# Substitutions in a minibinder against a Hyphomicrobiales response regulator

The target is a response regulator from Hyphomicrobiales, possibly a single domain of it.

Target sequence: MSSSAASLAGRAILLVEDDYFIVKDLRRQFERDGATVIGPASNVPDALDLVRLSPRIDAAVLDINLQGEMVFPVADALAERGVPFVFATGYDAAVIPPQHGAIRHCSKPVNPSSLAEVLFG

Starting binder sequence: SRQALINLAIYFQSRADKWEYDKGYAQMLIDGAGDEDVAEEAEDFVRHFNENYGDLKGPTKKEFKKAYKFIDKQVNSFKKKLKAVEKLLQ

Predicted complex (target, then binder):
Amino acid sequence: MSSSAASLAGRAILLVEDDYFIVKDLRRQFERDGATVIGPASNVPDALDLVRLSPRIDAAVLDINLQGEMVFPVADALAERGVPFVFATGYDAAVIPPQHGAIRHCSKPVNPSSLAEVLFG
Amino acid sequence: SRQALINLAIYFQSRADKWEYDKGYAQMLIDGAGDEDVAEEAEDFVRHFNENYGDLKGPTKKEFKKAYKFIDKQVNSFKKKLKAVEKLLQ
Repeated sequence: MSSSAASLAGRAILLVEDDYFIVKDLRRQFERDGATVIGPASNVPDALDLVRLSPRIDAAVLDINLQGEMVFPVADALAERGVPFVFATGYDAAVIPPQHGAIRHCSKPVNPSSLAEVLFG
Repeated sequence: SRQALINLAIYFQSRADKWEYDKGYAQMLIDGAGDEDVAEEAEDFVRHFNENYGDLKGPTKKEFKKAYKFIDKQVNSFKKKLKAVEKLLQ
């Protein structure tokens, strides 16, 4: 659409989300746009393993709460590797720790058509 | 602590959002019950629901309405918990 300058095509996107149908729909949409989905991971330990073991992650989409555990250790690990990411949250952005306060976030449900601009624009 | 209450509010909101999404998915299947265009999604929904929550007898409108009622109860339960926590944060 508008983002021939920013797109998901050819990008490896880590998806950290614990809902089956949200994951199924996002994976389908990302892959249709030419991205490769890493994971998805539904919990913090699995997501941390993916961050550690995946040689290339171009960006990540992080649900802030994963089955009662906050995603912030995953955000810390991504930041250490210099990987851009967004938080997907339905709750007030004020709950994001200050060290991640500059990180963009988007409301659920995540809109893949605008996501490339947030992550790569 | 206040941070513990904030984390709990995030958790309840996250669960309510998940169940709200699943409620919309169930409604889509109710609306499209019997259509070949959603047959694969309908079978997948029944399998996933039965693995985790219940015992739907098949991918029919009646069974999707049954799932919808279960899911709606979950949405309302977590919204009530969220309101209770938000009251404590005032």

Every structure and binding outcome here is computed, and none has been measured.

## 1. Lys18Trp

The Lys18Trp variant shows diminished predicted binding relative to the reference, the best design so far, which here is the starting binder. Lys18, on the binder's first helix, rests against target Asp19 in an acidic loop. With tryptophan, the complex cannot be modelled with confidence. A bulky, neutral ring is probably a poor replacement for a flexible cation here.

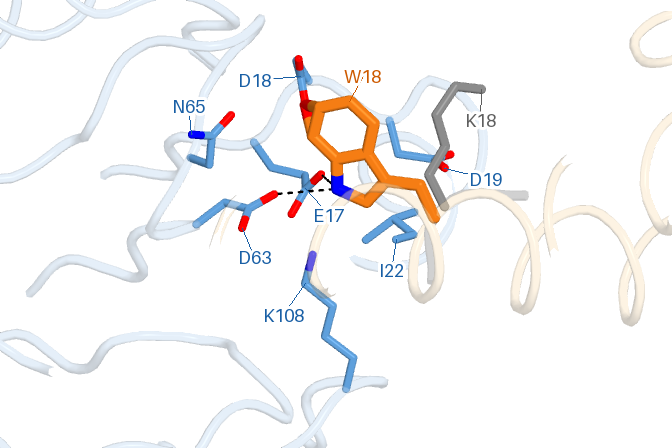
Lys18Trp near target Asp18, Asp19 and Asp63, with the old side chain gray, the new one orange and target residues blue. Throughout, dashed lines are the polar contacts of just the one model drawn; the text follows the consensus of the predictions, so the two can differ.

## 2. His48Leu

The predicted consequence of His48Leu is weakened binding. On the binder's second helix, His48 lies against the rings of target Tyr20 and Phe21. Leucine yields no reliable binding arrangement, suggesting that hydrophobicity alone is not enough beside this aromatic pair.

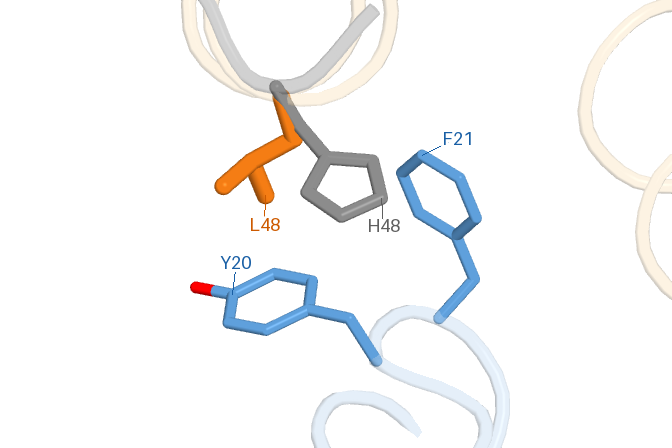
His48Leu beside target Tyr20 and Phe21.

## 3. His48Phe

If we introduce His48Phe, we see looser predicted binding. Phenylalanine offers target Tyr20 and Phe21 a flat ring, yet the binder's placement is again uncertain. Taken with the leucine result, this suggests that histidine's compact shape or polar nitrogens matter. The starting binder remains the reference.

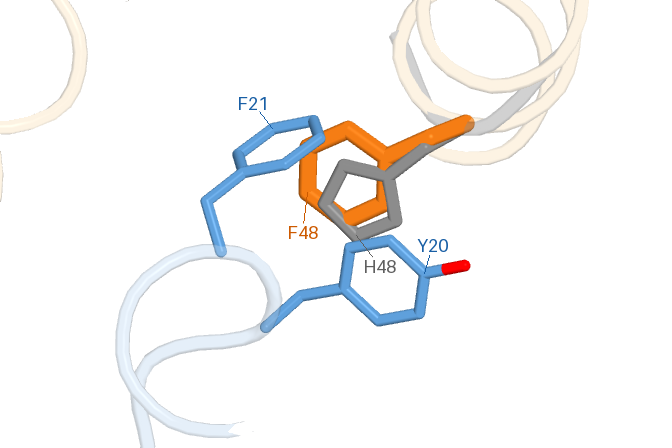
His48Phe overlaid on the reference pose, with target Tyr20 and Phe21.

## 4. Asp22Met

Should Asp22Met be made, recognition of the target is expected to improve greatly. Binder Asp22, on the first helix, holds a negative charge close to target Asp19. Methionine removes that pairing and packs against target Phe21, while binder Lys18 gains a hydrogen bond to the backbone of target Asn65. Relief of repulsion and new nonpolar contact probably both contribute. This variant becomes the reference.

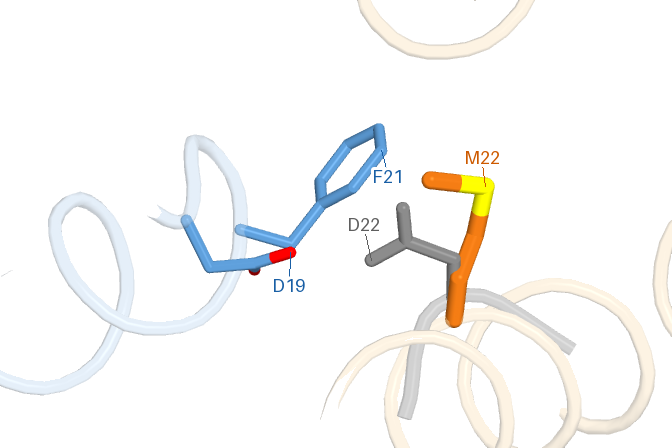
Asp22Met with target Asp19 and Phe21.

## 5. Ile10Glu

With Ile10Glu, predicted binding is enhanced. Ile10, on the binder's first helix, contacts target Met70, Tyr91 and Val95. Glutamate keeps the tyrosine and valine contacts, trades Met70 for Ile64, and forms a hydrogen bond to target Thr89. Its methylene groups can apparently serve the hydrophobic patch while its carboxylate reaches a polar partner. Glu10 joins Met22 in the reference.

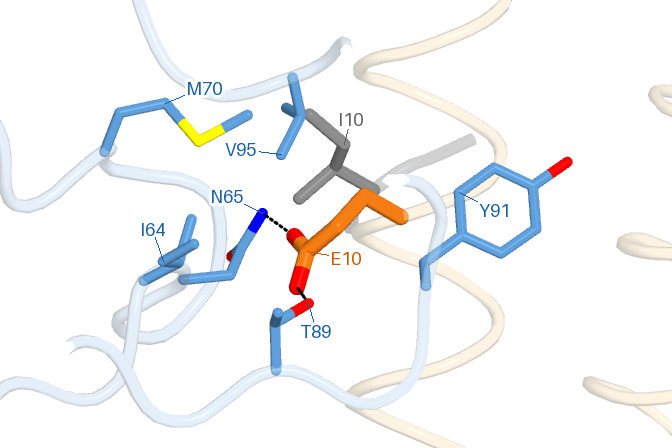
Ile10Glu among target Ile64, Met70, Thr89, Tyr91 and Val95.

## 6. Asn7Tyr

Asn7Tyr results in essentially preserved binding in the model. Asn7, early in the binder's first helix, touches target Met70, and the larger tyrosine also reaches Val95. The extra contact brings no clear benefit, so the reference keeps asparagine.

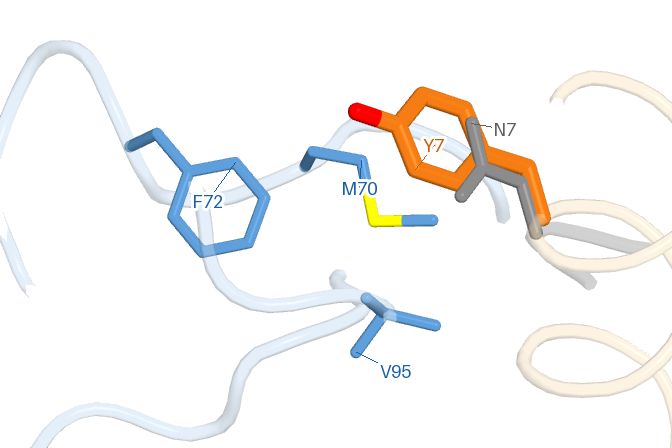
Asn7Tyr near target Met70, Phe72 and Val95.

## 7. Lys18Arg

Introducing Lys18Arg gives much looser predicted binding. In the current reference, binder Lys18 forms salt bridges with target Glu17, Asp18 and Asp63, packs against Asp18 and Asp19, and bonds to the Asn65 backbone, with the like-charged target Lys108 nearby. Arginine reproduces all of this, although binder Glu10 loses contact with target Ile64.

So small a difference does not explain the size of the drop. One possibility, consistent with the tryptophan result, is that the site accommodates lysine's small ammonium tip better than a broad, flat group. Lys18 stays.

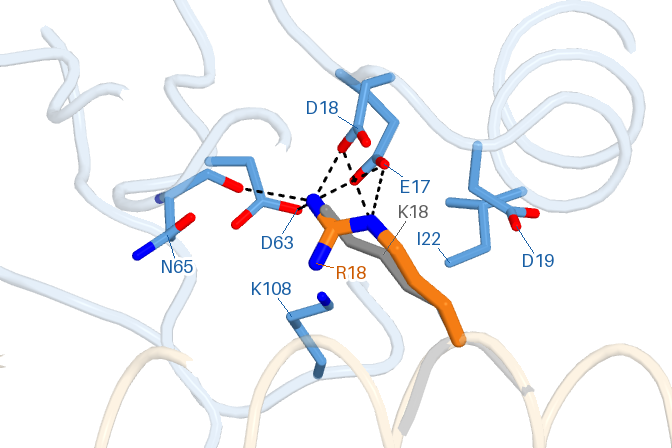
Lys18Arg with target Glu17, Asp18, Asp19, Asp63, Asn65 and Lys108.

## 8. Ile6Leu

Should Ile6Leu be made, predicted recognition continues about as before. Ile6, near the start of the binder's first helix, packs against target Val95, whereas leucine only grazes Ala94 and Val95. Close packing here seems to matter little, and the reference is unchanged.

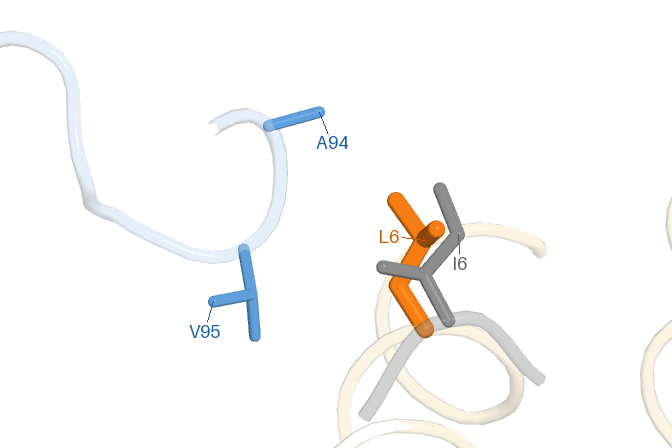
Ile6Leu beside target Ala94 and Val95.

## 9. Tyr25Met

The Tyr25Met variant has diminished predicted binding. Both side chains reach from the binder's first helix to target Phe21, so the contacts offer no clear explanation. Methionine may lack a useful flat surface or polar tip, given that target Lys24 and Asp25 are close. The substitution is dropped.

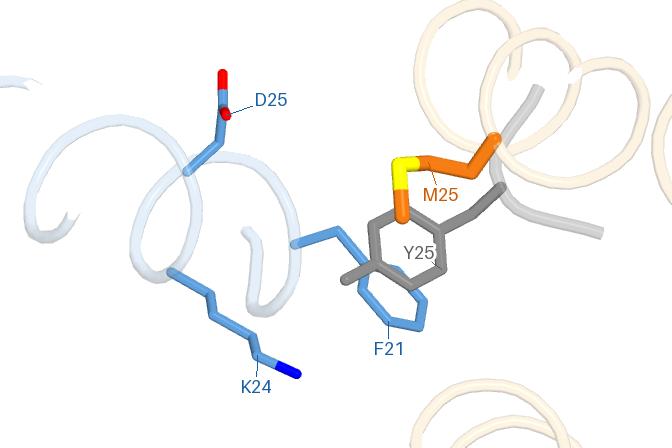
Tyr25Met with target Phe21, Lys24 and Asp25.

## 10. Tyr11Val/Ser14Ala/Glu41Asp

The predicted consequence of Tyr11Val/Ser14Ala/Glu41Asp is greatly weakened binding. On the binder's first helix, Tyr11 covers the target loop at Asn65, Gln67 and Gly68, while the short valine only brushes Asn65 and Gly68. Ala14 keeps serine's contact with Asn65. On the second helix, Asp41 retains glutamate's salt bridge to target Arg28 and adds one to Lys24.

Elsewhere, binder Tyr25 gains a hydrogen bond to target Lys24, and binder Lys18 stops packing against target Asp18. Uncovering the loop is a plausible cause of the decline, but no substitution is isolated. None is kept.

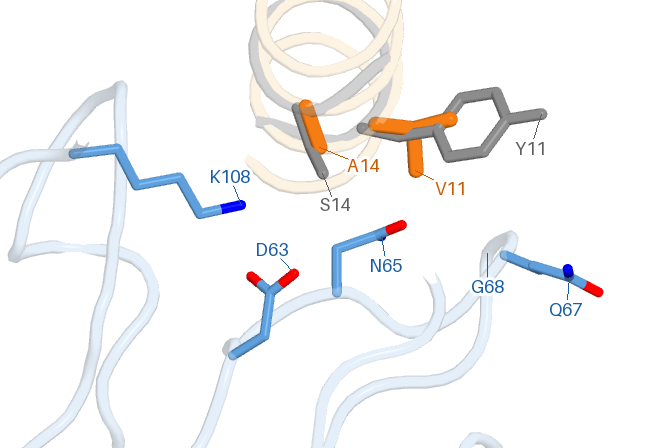
Tyr11Val/Ser14Ala near target Asn65, Gln67 and Gly68.

## 11. Asn7Tyr/Gln13Asn/Tyr25Arg

If we introduce Asn7Tyr/Gln13Asn/Tyr25Arg, all on the binder's first helix, we see tighter predicted binding. Tyr7 again adds target Val95 to its Met70 contact, and Asn13 rests on target Tyr91 as glutamine does. Arg25 preserves the packing on target Phe21 and forms a salt bridge with target Asp25, despite the positive Lys24 and Arg28 nearby.

That bridge is an appealing explanation, since Asn7Tyr alone makes little difference, but the gain can be assigned only to the combination. All three substitutions enter the reference.

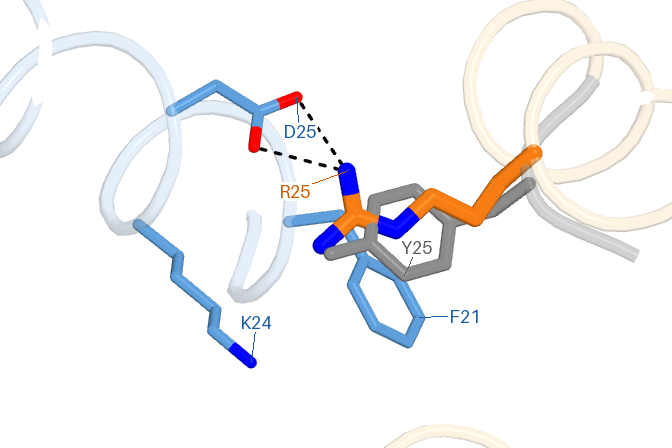
Tyr25Arg with target Phe21, Lys24 and Asp25.

## 12. Ala9Tyr/Tyr11Thr/Arg15Ser

Should Ala9Tyr/Tyr11Thr/Arg15Ser be made, recognition is expected to deteriorate sharply. On the reference's first helix, Ala9 sits against target Tyr91, Tyr11 covers the Asn65 loop, and Arg15 pairs with target Asp18 while touching Gln67. The variant has no trustworthy modelled complex. Crowding at position 9, lost coverage at 11 and lost charge at 15 could each contribute. The reference stands.

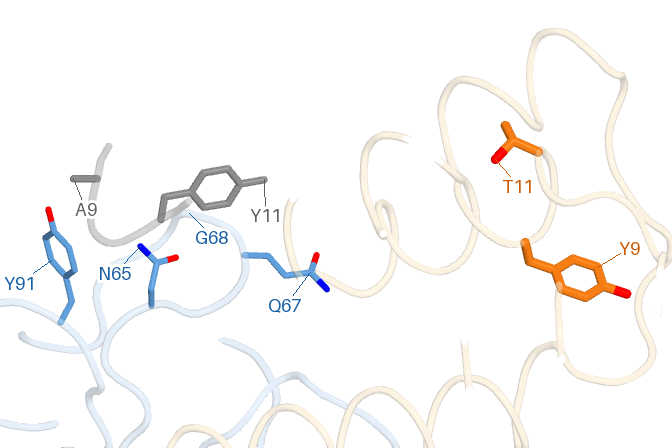
Ala9Tyr/Tyr11Thr overlaid on the reference pose, with target Asn65, Gln67, Gly68 and Tyr91.

## 13. Glu41Leu

With Glu41Leu, predicted binding is roughly preserved. Binder Glu41 forms a salt bridge with target Arg28, which leucine scarcely reaches. Meanwhile, target Lys24 gains packing from binder Asp44 and is no longer close to binder Arg25. The bridge may be dispensable, or these shifts may offset its loss. The reference retains Glu41.

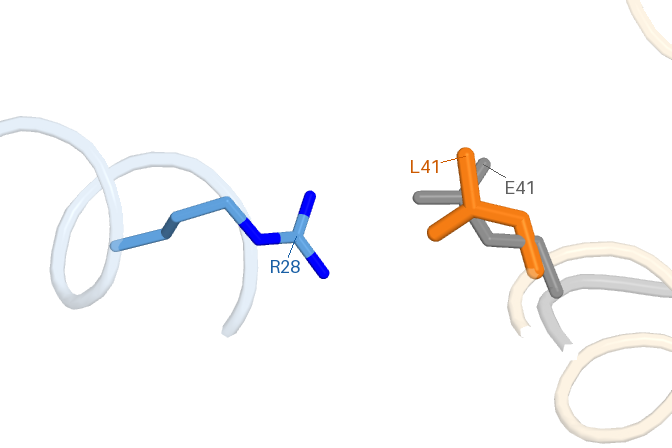
Glu41Leu beside target Arg28.

## 14. Tyr7Gly/Tyr11His/Lys18Arg

Tyr7Gly/Tyr11His/Lys18Arg leads to greatly weakened binding in the model. Binder Gly7 gives up most of the contact with target Met70 and Val95, and His11 only skims the loop that tyrosine covers. Arg18 keeps lysine's partners. Binder Glu10 loses target Met70, and binder Arg25 is no longer near target Arg28.

Lys18Arg alone is already strongly unfavorable in an earlier reference, so the cost of removing the tyrosines cannot be judged separately. The variant is set aside.

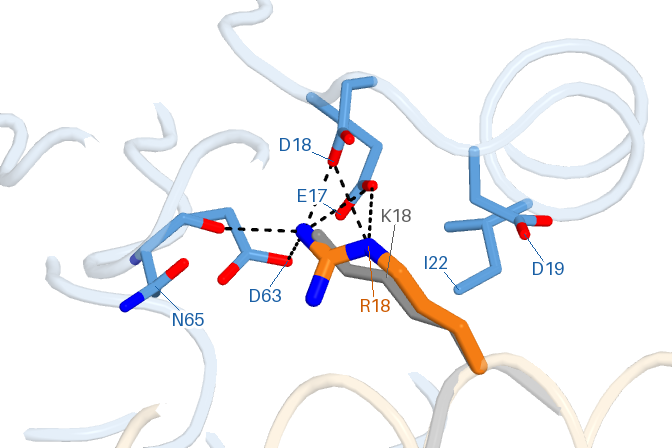
Lys18Arg with target Glu17, Asp18, Asp19, Asp63 and Asn65.

## 15. Glu10Pro

Introducing Glu10Pro gives looser predicted binding. Binder Glu10 now packs against target Ile64, Met70, Tyr91 and Val95, with its earlier Thr89 hydrogen bond no longer evident. Proline touches only Tyr91 and Asp92, and binder Arg25 moves out of range of target Lys24. The short ring probably leaves the hydrophobic patch underfilled and, lacking a backbone NH, may distort the helix. Glu10 stays.

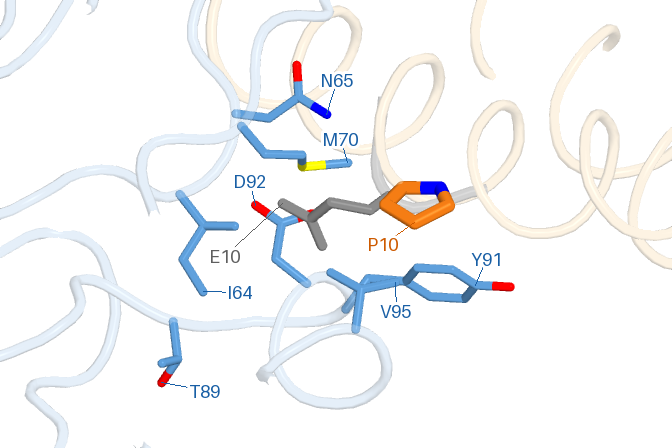
Glu10Pro among target Ile64, Met70, Tyr91, Asp92 and Val95.

## 16. Glu86Asp

Should Glu86Asp be made, predicted recognition is largely unaltered. From the binder's third helix, either acid forms a hydrogen bond to target Tyr91, so the shorter chain appears sufficient. Binder Arg25 also loses its proximity to target Arg28, with no evident benefit. The reference keeps Glu86.

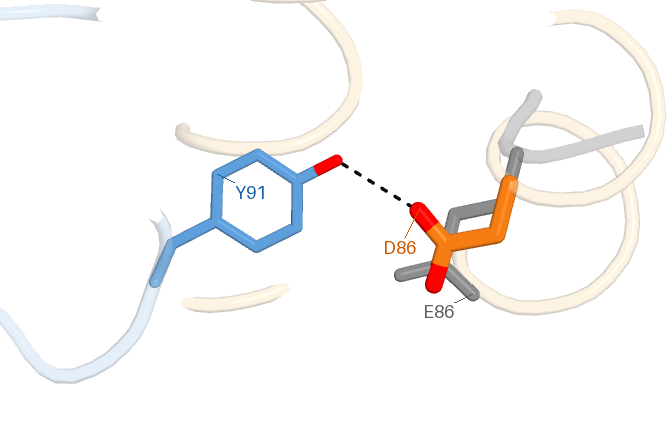
Glu86Asp beside target Tyr91.

## What the predictions favor

The best design is variant 11, which carries Asn7Tyr/Ile10Glu/Gln13Asn/Asp22Met/Tyr25Arg. Its interface is modelled with confidence, and its predicted binding is far better than the starting binder's.

Final binder sequence: SRQALIYLAEYFNSRADKWEYMKGRAQMLIDGAGDEDVAEEAEDFVRHFNENYGDLKGPTKKEFKKAYKFIDKQVNSFKKKLKAVEKLLQ

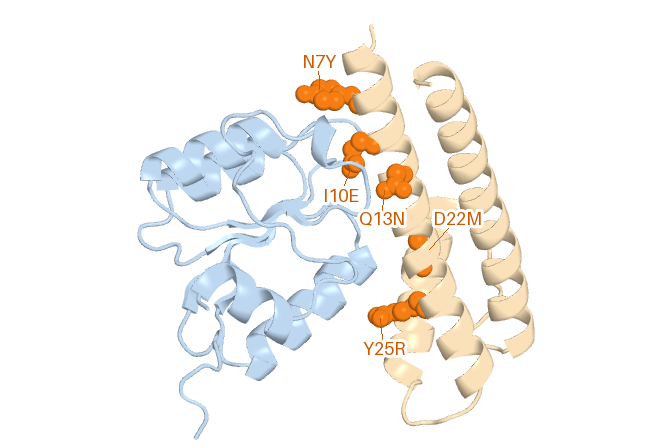
The final complex, with the target pale blue, the binder pale orange and side chains that differ from the start as orange spheres.

The binder's first helix carries most of the interface. At the target's acidic cluster of Glu17, Asp18 and Asp63, the predictions favor lysine at binder position 18, with Arg15 also pairing with target Asp18. At binder position 22 they favor nonpolar methionine over an acid facing target Asp19.

Around target Phe21, the preferred binder has Met22, Tyr21, Phe45 and His48, the last of which also meets target Tyr20. Binder Arg25 adds a charge partner for target Asp25, though it is tested only in combination. Toward target Ile64, Met70, Tyr91 and Val95, binder position 10 does best with glutamate's long chain and polar tip. Binder Tyr11 is probably worth keeping over the Asn65 loop, although it is never changed alone.

Binder positions 6, 7, 41 and 86 tolerate the single substitutions tried. The predictions argue against tryptophan or arginine at 18, leucine or phenylalanine at 48, aspartate at 22, methionine at 25 and proline at 10.